# Tuning a helical minibinder against a Fusobacterium kinase

The starting design is a 71-residue minibinder with three helices, and the model cannot settle on how it sits against its target. That target is a Fusobacterium phosphatidylinositol-4-phosphate 5-kinase, possibly just one domain of it.

Target: MFEVKVINLKEILFQNNKEFSGVYIEYFEDGLVKYECSYKNGIKNGIEWIYYPNEIVKEVRKYIKGELKSFEEYSQDFALIRSIEFKNDVKDKEIIWDKESDLETIHLYRKGKKIEEIKF

Starting binder: RESVLDRFRRLSVERARQRGATSPEAMDRAADDFLASFERFAREFPEPVDAPEVARRQPELRRRHLDLLRQ

Predicted starting complex, target first:
Amino acid sequence: MFEVKVINLKEILFQNNKEFSGVYIEYFEDGLVKYECSYKNGIKNGIEWIYYPNEIVKEVRKYIKGELKSFEEYSQDFALIRSIEFKNDVKDKEIIWDKESDLETIHLYRKGKKIEEIKF
Amino acid sequence: RESVLDRFRRLSVERARQRGATSPEAMDRAADDFLASFERFAREFPEPVDAPEVARRQPELRRRHLDLLRQ
Repeated sequence: MFEVKVINLKEILFQNNKEFSGVYIEYFEDGLVKYECSYKNGIKNGIEWIYYPNEIVKEVRKYIKGELKSFEEYSQDFALIRSIEFKNDVKDKEIIWDKESDLETIHLYRKGKKIEEIKF
Repeated sequence: RESVLDRFRRLSVERARQRGATSPEAMDRAADDFLASFERFAREFPEPVDAPEVARRQPELRRRHLDLLRQ
């Protein structure tokens, strides 16, 4: 049995009352993977995968010892539509793709605050 | 430069590795799983070919813009 508990303002994943280490997977009703994340001692560590119902990747996040390092968002037609790099748990760089214009917008951050916006 | 196909093949390999796969055969199977998913998508969503092609090209366009920034 999996259970999430909040300890010291952190979400910790337990399996049978023990901090979980390994790959946790959730499924859609048809058996296709819906969610997958690697954990170490109840803390996200590795890659978190979120899927559309048709096996297409929707979101990908990378964690190192619970710290979010990167995020990618995809459309159902395989387009990368947003990419974020983090430093110290705050945004450092964000790239947004505008599907209509086929242009990219880049947001640059310092200490979590947007300092520049570049459009191509 | 990474194409949409290469990117999703790599993501499939990374997922297999996270699940504990270490053999070349397991990596080949992960790459093949992406191709099977792509073929299913094409069959289930027979829209004009441009939509999938645009999606496949967008990571390349993003890469070109980032390369320009580095110049």

All structures and outcomes here are computed predictions, unverified by experiment. Every mutation is in the binder, and each mutant is built on and compared with the running best.

## Across the three helices

The E14S/R19E/V54T mutant's predicted engagement with the target likely fades. Helix 1 loses an acid at 14 and reverses its charge at 19, while a valine in helix 3 turns polar. Neither version has a reliable placement, so contacts cannot explain the decline, and the starting design stays.

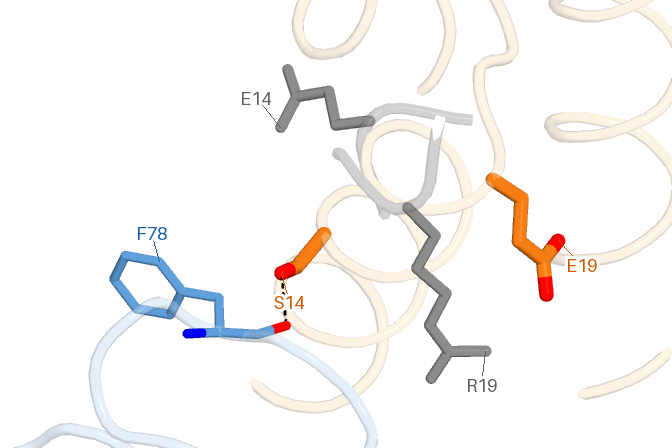
E14S and R19E near target F78, with the old binder laid onto the new pose; in the close-ups, old side chains are gray, new ones orange and target residues blue. Throughout, dashed lines are the polar contacts of just the one model drawn; only those that persist from model to model count as bonds in the text.

In the R15Y/R40K/L61H mutant, the predicted interaction is weakened. With one mutation in each helix and the docking still uncertain, there is no telling which is responsible. None is kept.

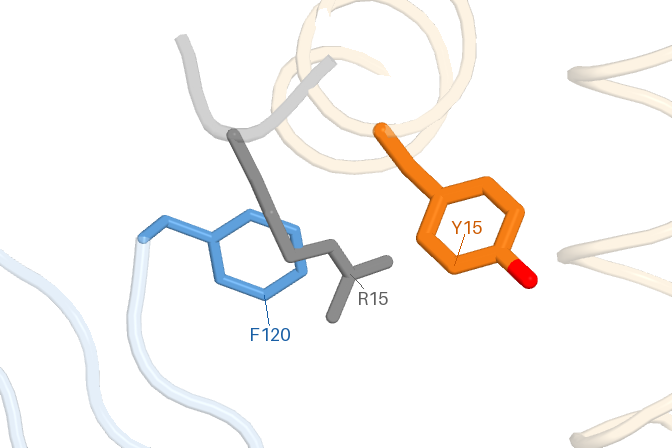
R15Y near target F120, with the old binder laid onto the new pose.

Following Q18K/P52L, the target is expected to be bound worse than by the running best. Lysine adds a positive charge to helix 1, and leucine replaces a proline in helix 3. Again there is no trustworthy interface to interpret, and the pair is dropped.

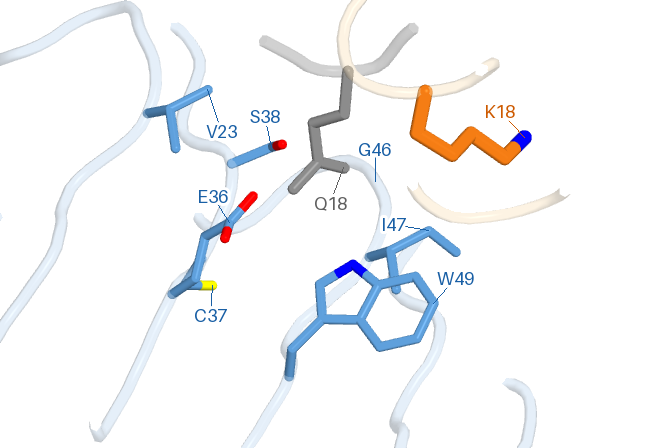
Q18K with target V23, E36, S38, I47 and W49 among the surrounding residues.

S37G is predicted to improve binding by a large margin, and it becomes the running best. The binder now takes up a defined position, with helix 1 across the target's strands and helix 2 beside the loop carrying target E55 and I56. Yet G37, in helix 2, makes no lasting contact with the target. Glycine usually costs helix stability, so perhaps losing the side chain allows a closer fit or a small shift of the helices. The contacts alone do not explain it.

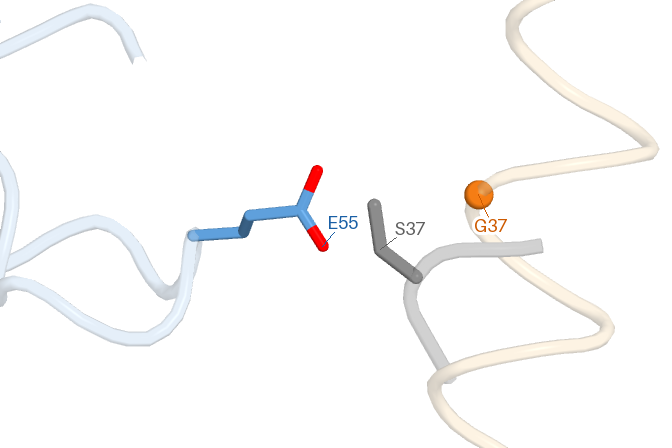
S37G with target E55.

## The target's loops and the edges of the site

Versus the running best, R1I/R40W is predicted to bind worse. Binder R1, at the N-terminus, forms a salt bridge with target E104, and R40 in helix 2 forms another with target E55. Isoleucine makes no consistent contact, while tryptophan leans against target I56. Binder L11 also picks up target Y74. The added hydrophobic contact apparently does not repay the lost charge pairs, and both arginines stay.

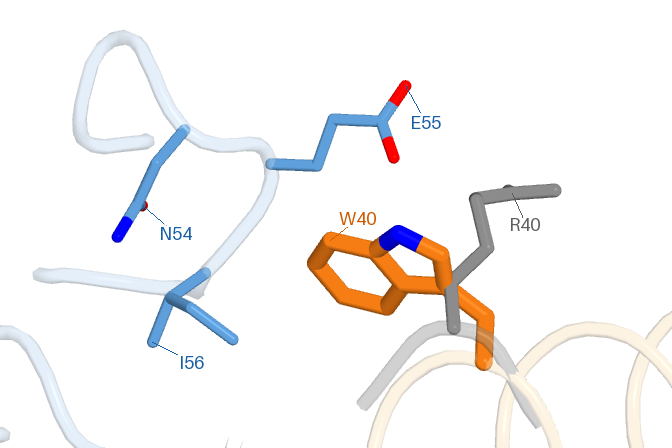
R40W with target N54, E55 and I56.

Consider R7G/Q18A. Relative to the running best, the modelled affinity is sharply lowered. In helix 1, R7 lies against target Y74 and F78, where its long chain can cover aromatic surface. Q18 hydrogen bonds to target E36 and the backbone of I47, and fits against S38 and I47. Glycine only grazes target F78, and alanine just brushes target V23 and S38.

Binder R19 also loses its packing against target E36. New contacts from binder R10 and L11 to target Y74, and from F41 to target D77, evidently do not compensate. Either truncation could be costly, and both are discarded.

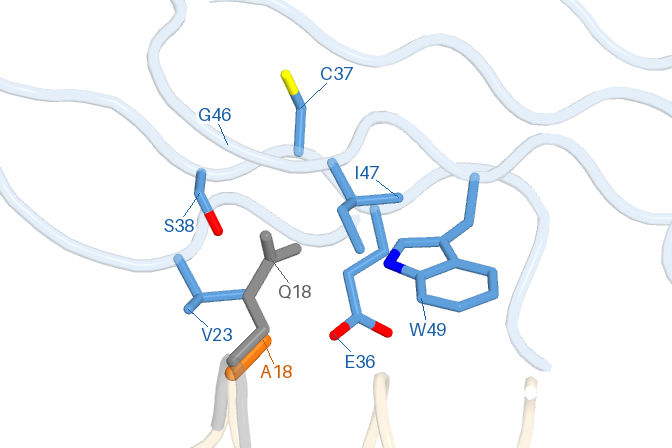
Q18A with target V23, E36, S38, I47 and W49 among the surrounding residues.

The F45H/E47G mutant's modelled engagement with the target likely intensifies, and both mutations are carried forward. They sit in the loop after helix 2. F45 touches target I56 and D77, whereas histidine keeps only D77, and position 47 stays clear of the target either way. A polar ring may be a better neighbor for aspartate, and removing a glutamate may help near an acidic surface. The two effects cannot be separated here.

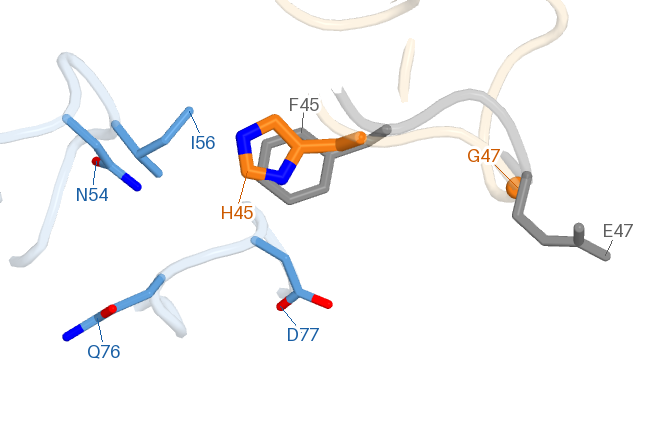
F45H and E47G with target N54, I56, Q76 and D77.

In the P52S mutant, the predicted interaction is preserved at about the same level. Neither proline nor serine at this helix 3 position engages the target, which fits the flat result. Binder R40 gains some packing against target E55 without a clear benefit, so the running best keeps P52.

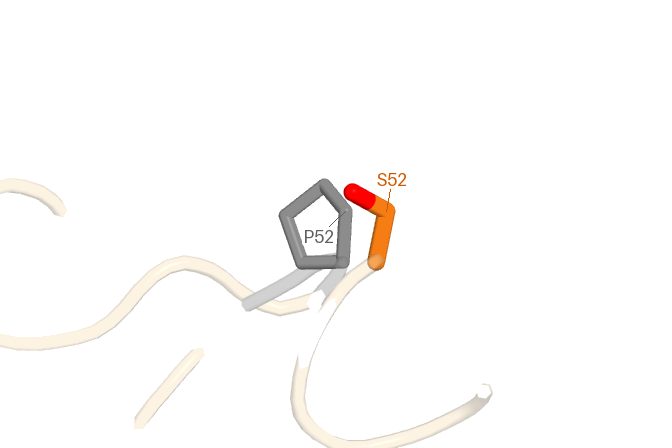
P52S, with no target residue close enough to be drawn.

Following R19N/H45V, the target is expected to be bound far worse than by the running best. R19, in helix 1, both rests against target E36 and forms a salt bridge with it. The shorter, neutral asparagine offers only a hydrogen bond. Valine at 45 still touches target D77 but has nothing polar to offer it.

The changes spread. Binder Q18 loses its hydrogen bond to target E36, which pairs with binder R15 instead, and binder V4 comes away from target F78. Binder R7 gains a hydrogen bond to the backbone of target F78, and L11 reaches target V57. Disruption around E36 is a plausible cause, though valine may contribute. Neither mutation is kept.

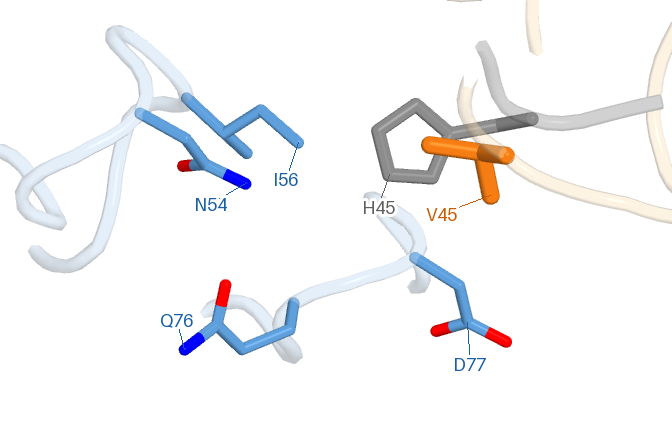
H45V with target N54, I56, Q76 and D77.

## Helix 1 over the target's strands

F8Y/L11R/E14L is predicted to impair binding severely. All three positions lie in helix 1. Y8 meets target F78 as phenylalanine does. L11 sits against target W49 and F78, and arginine keeps both while reaching target V57, but it brings a charge into a largely hydrophobic patch. L14 keeps the packing against target I47 and W49 and gives up the salt bridge to target K62. Binder Q18 again loses its hydrogen bond to target E36. Poor accommodation of R11 is one reasonable reading, and the set is dropped.

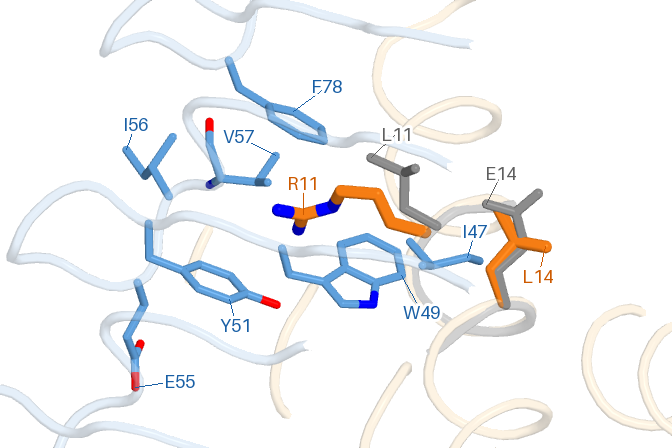
L11R and E14L with target I47, W49, Y51, E55, I56, V57 and F78.

Versus the running best, F8Y/L11H/H65F is predicted to bind better, and all three mutations are carried forward. Y8 again stays against target F78. H11 keeps leucine's contacts with target W49 and F78, and adds both packing and a hydrogen bond to target Y74. A compact, polar ring seems well suited to aromatic neighbors that include a hydroxyl group.

Position 65, in helix 3, is away from the target before and after, and binder R10 loses a salt bridge to target E72. H11 offers the most visible explanation, but it is not tested alone. Since F8Y appears in both this mutant and the previous one, it does not decide the outcome by itself.

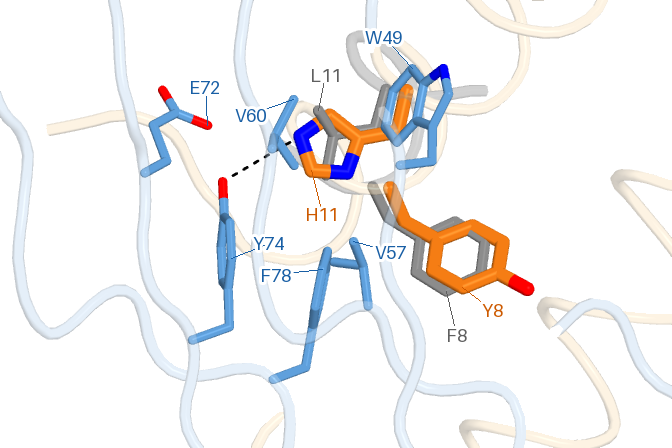
L11H and F8Y with target W49, V57, V60, E72, Y74 and F78.

Consider R19Q/H45N. Relative to the running best, the computed affinity is lowered. Glutamine still lies against target E36 and hydrogen bonds to it, but cannot form arginine's salt bridge. Asparagine at 45 hardly reaches target D77. Binder R15 gains a salt bridge to target E36 and contact with Y51, while binder R1 loses its pairing with target D102. As with R19N/H45V, having R15 take over at E36 appears insufficient. R19 and H45 stay.

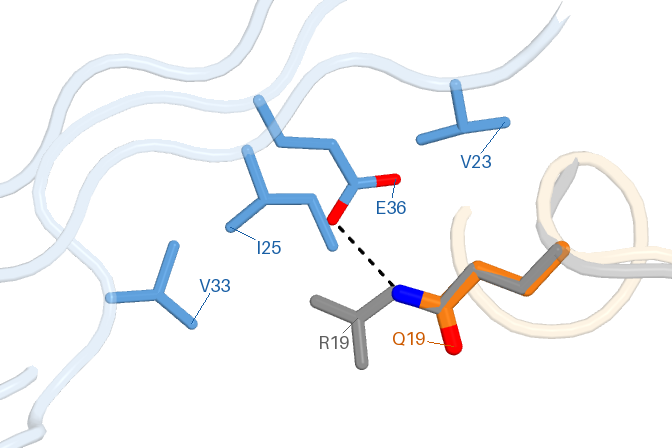
R19Q with target V23, I25, V33 and E36.

## The charged side chains of helices 1 and 2

The R7G/E14Y mutant's predicted engagement with the target likely fades dramatically. In the running best, R7 spans target Y74, F78 and L80, while E14 lies over target I47 and W49 and pairs with K62. With glycine at one position and a bulky ring at the other, the model can no longer place the binder reliably. This is another large loss involving R7G, although tyrosine could share the blame. Both are set aside.

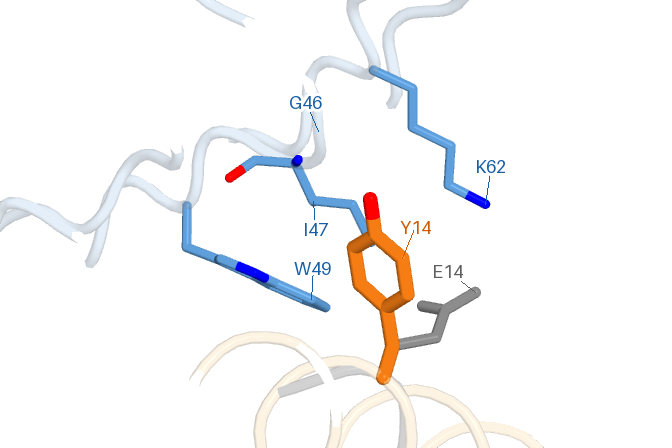
E14Y with target G46, I47, W49 and K62, the mutant laid onto the earlier design's pose.

In the R1M/R7K/R40H mutant, the predicted interaction is greatly weakened. Methionine gives up the salt bridge to target D102, and histidine reduces the one with target E55 to a hydrogen bond. K7 keeps its charge, touches target F78 and hydrogen bonds to its backbone, but loses target Y74 and L80. That suggests arginine's reach and flat guanidinium group matter at 7, beyond charge alone.

Binder R10 regains target E72, and binder E44 no longer sits close to the like-charged target E55. Neither rescues the mutant, so all three arginines stay.

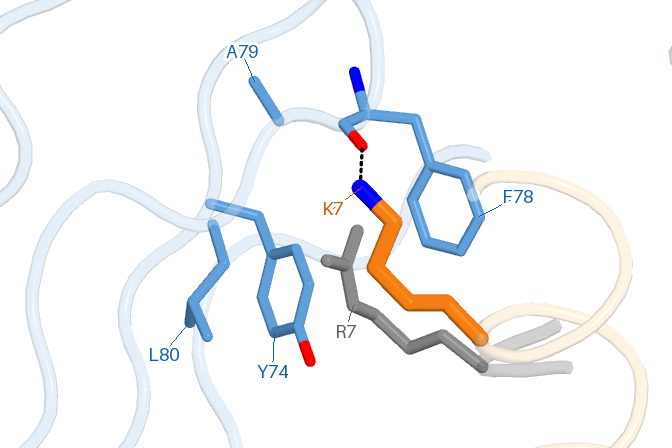
R7K with target Y74, F78, A79 and L80.

Following E14Q, the target is expected to be bound about as well as by the running best. Glutamine has nearly the same shape as glutamate and keeps the contact with target I47 and W49, while the salt bridge to target K62 disappears. This single mutation suggests that the bridge adds little, so its loss is unlikely to explain the large drops with E14L or E14Y. With no clear gain, E14 stays.

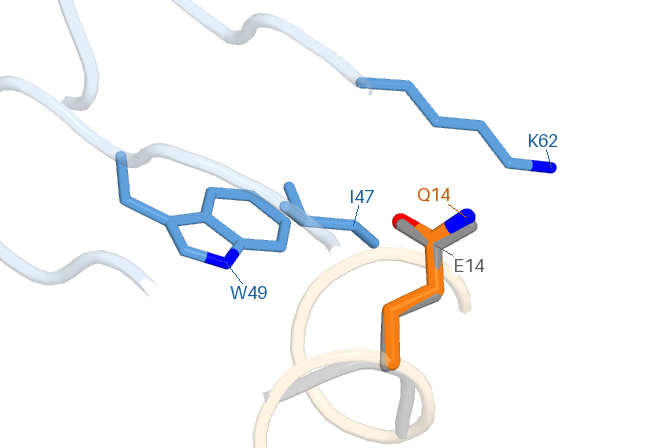
E14Q with target I47, W49 and K62.

R40K is expected to make little difference to binding. Lysine preserves the salt bridge from helix 2 to target E55, so either long, positive side chain seems to serve. The running best keeps its arginine.

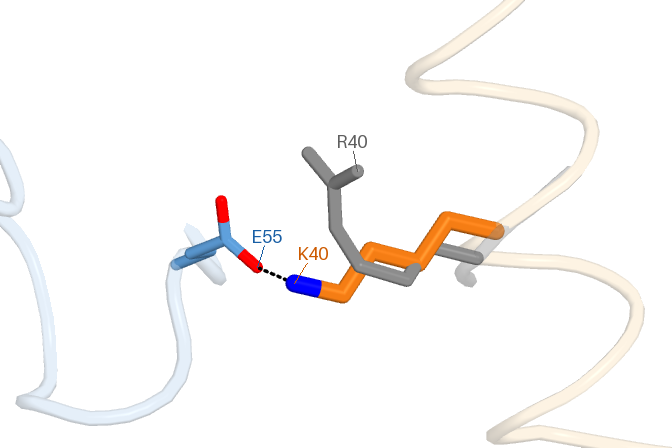
R40K with target E55.

Versus the running best, R40P/F41Y is predicted to bind worse. Y41 rests against target I56 and F78 just as phenylalanine does. Proline loses the salt bridge to target E55 and, lacking a backbone NH, may distort helix 2. That makes it the likelier culprit, even though binder E44 is again relieved of its closeness to target E55. The pair is not kept.

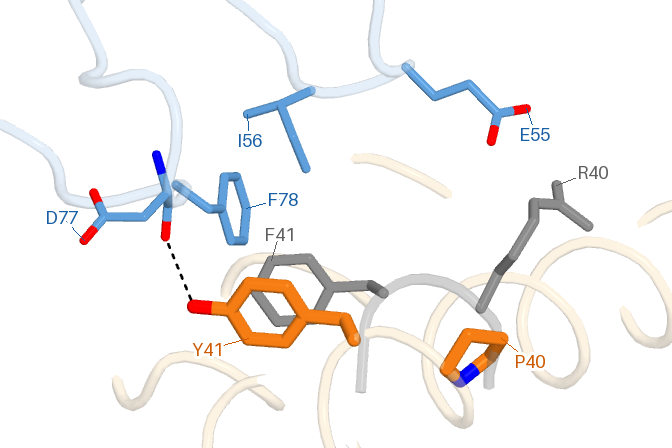
F41Y and R40P with target E55, I56, D77 and F78.

## What this target wants from a binder

The overall best carries F8Y/L11H/S37G/F45H/E47G/H65F. It has a confidently modelled interface and is predicted to bind far better than the starting design.

Final binder: RESVLDRYRRHSVERARQRGATSPEAMDRAADDFLAGFERFAREHPGPVDAPEVARRQPELRRRFLDLLRQ

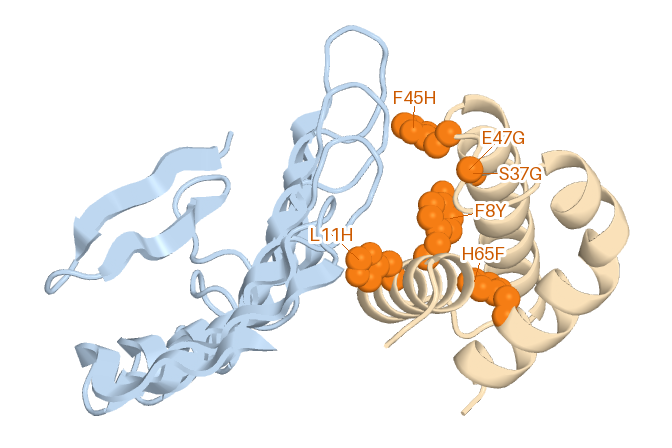
The whole final complex, with the target pale blue, the binder pale orange and side chains that differ from the start as orange spheres.

The predictions favor a helix 1 that covers the target's exposed aromatics. Binder V4, R7, Y8 and H11 gather around target F78, joined by F41 from helix 2. Arginine is favored at 7, and histidine at 11 fits among target W49, Y74 and F78. Position 14 accepts glutamate or glutamine over target I47 and W49, while binder R15 lies against target W49 and hydrogen bonds to Y51.

Around that patch, they favor partners for the target's acids: Q18 and R19 for target E36, arginine or lysine at 40 for target E55, R1 for target D102, and H45 beside target D77. Glycine at 37 is the one mutation that brings a large predicted gain alone, despite making no lasting contact.

The predictions argue against shortening R7 or Q18, removing the positive charge at 19 or 40, putting arginine at 11, and placing proline at 40. Those warnings all come from combined mutants, so they are less certain for any one position.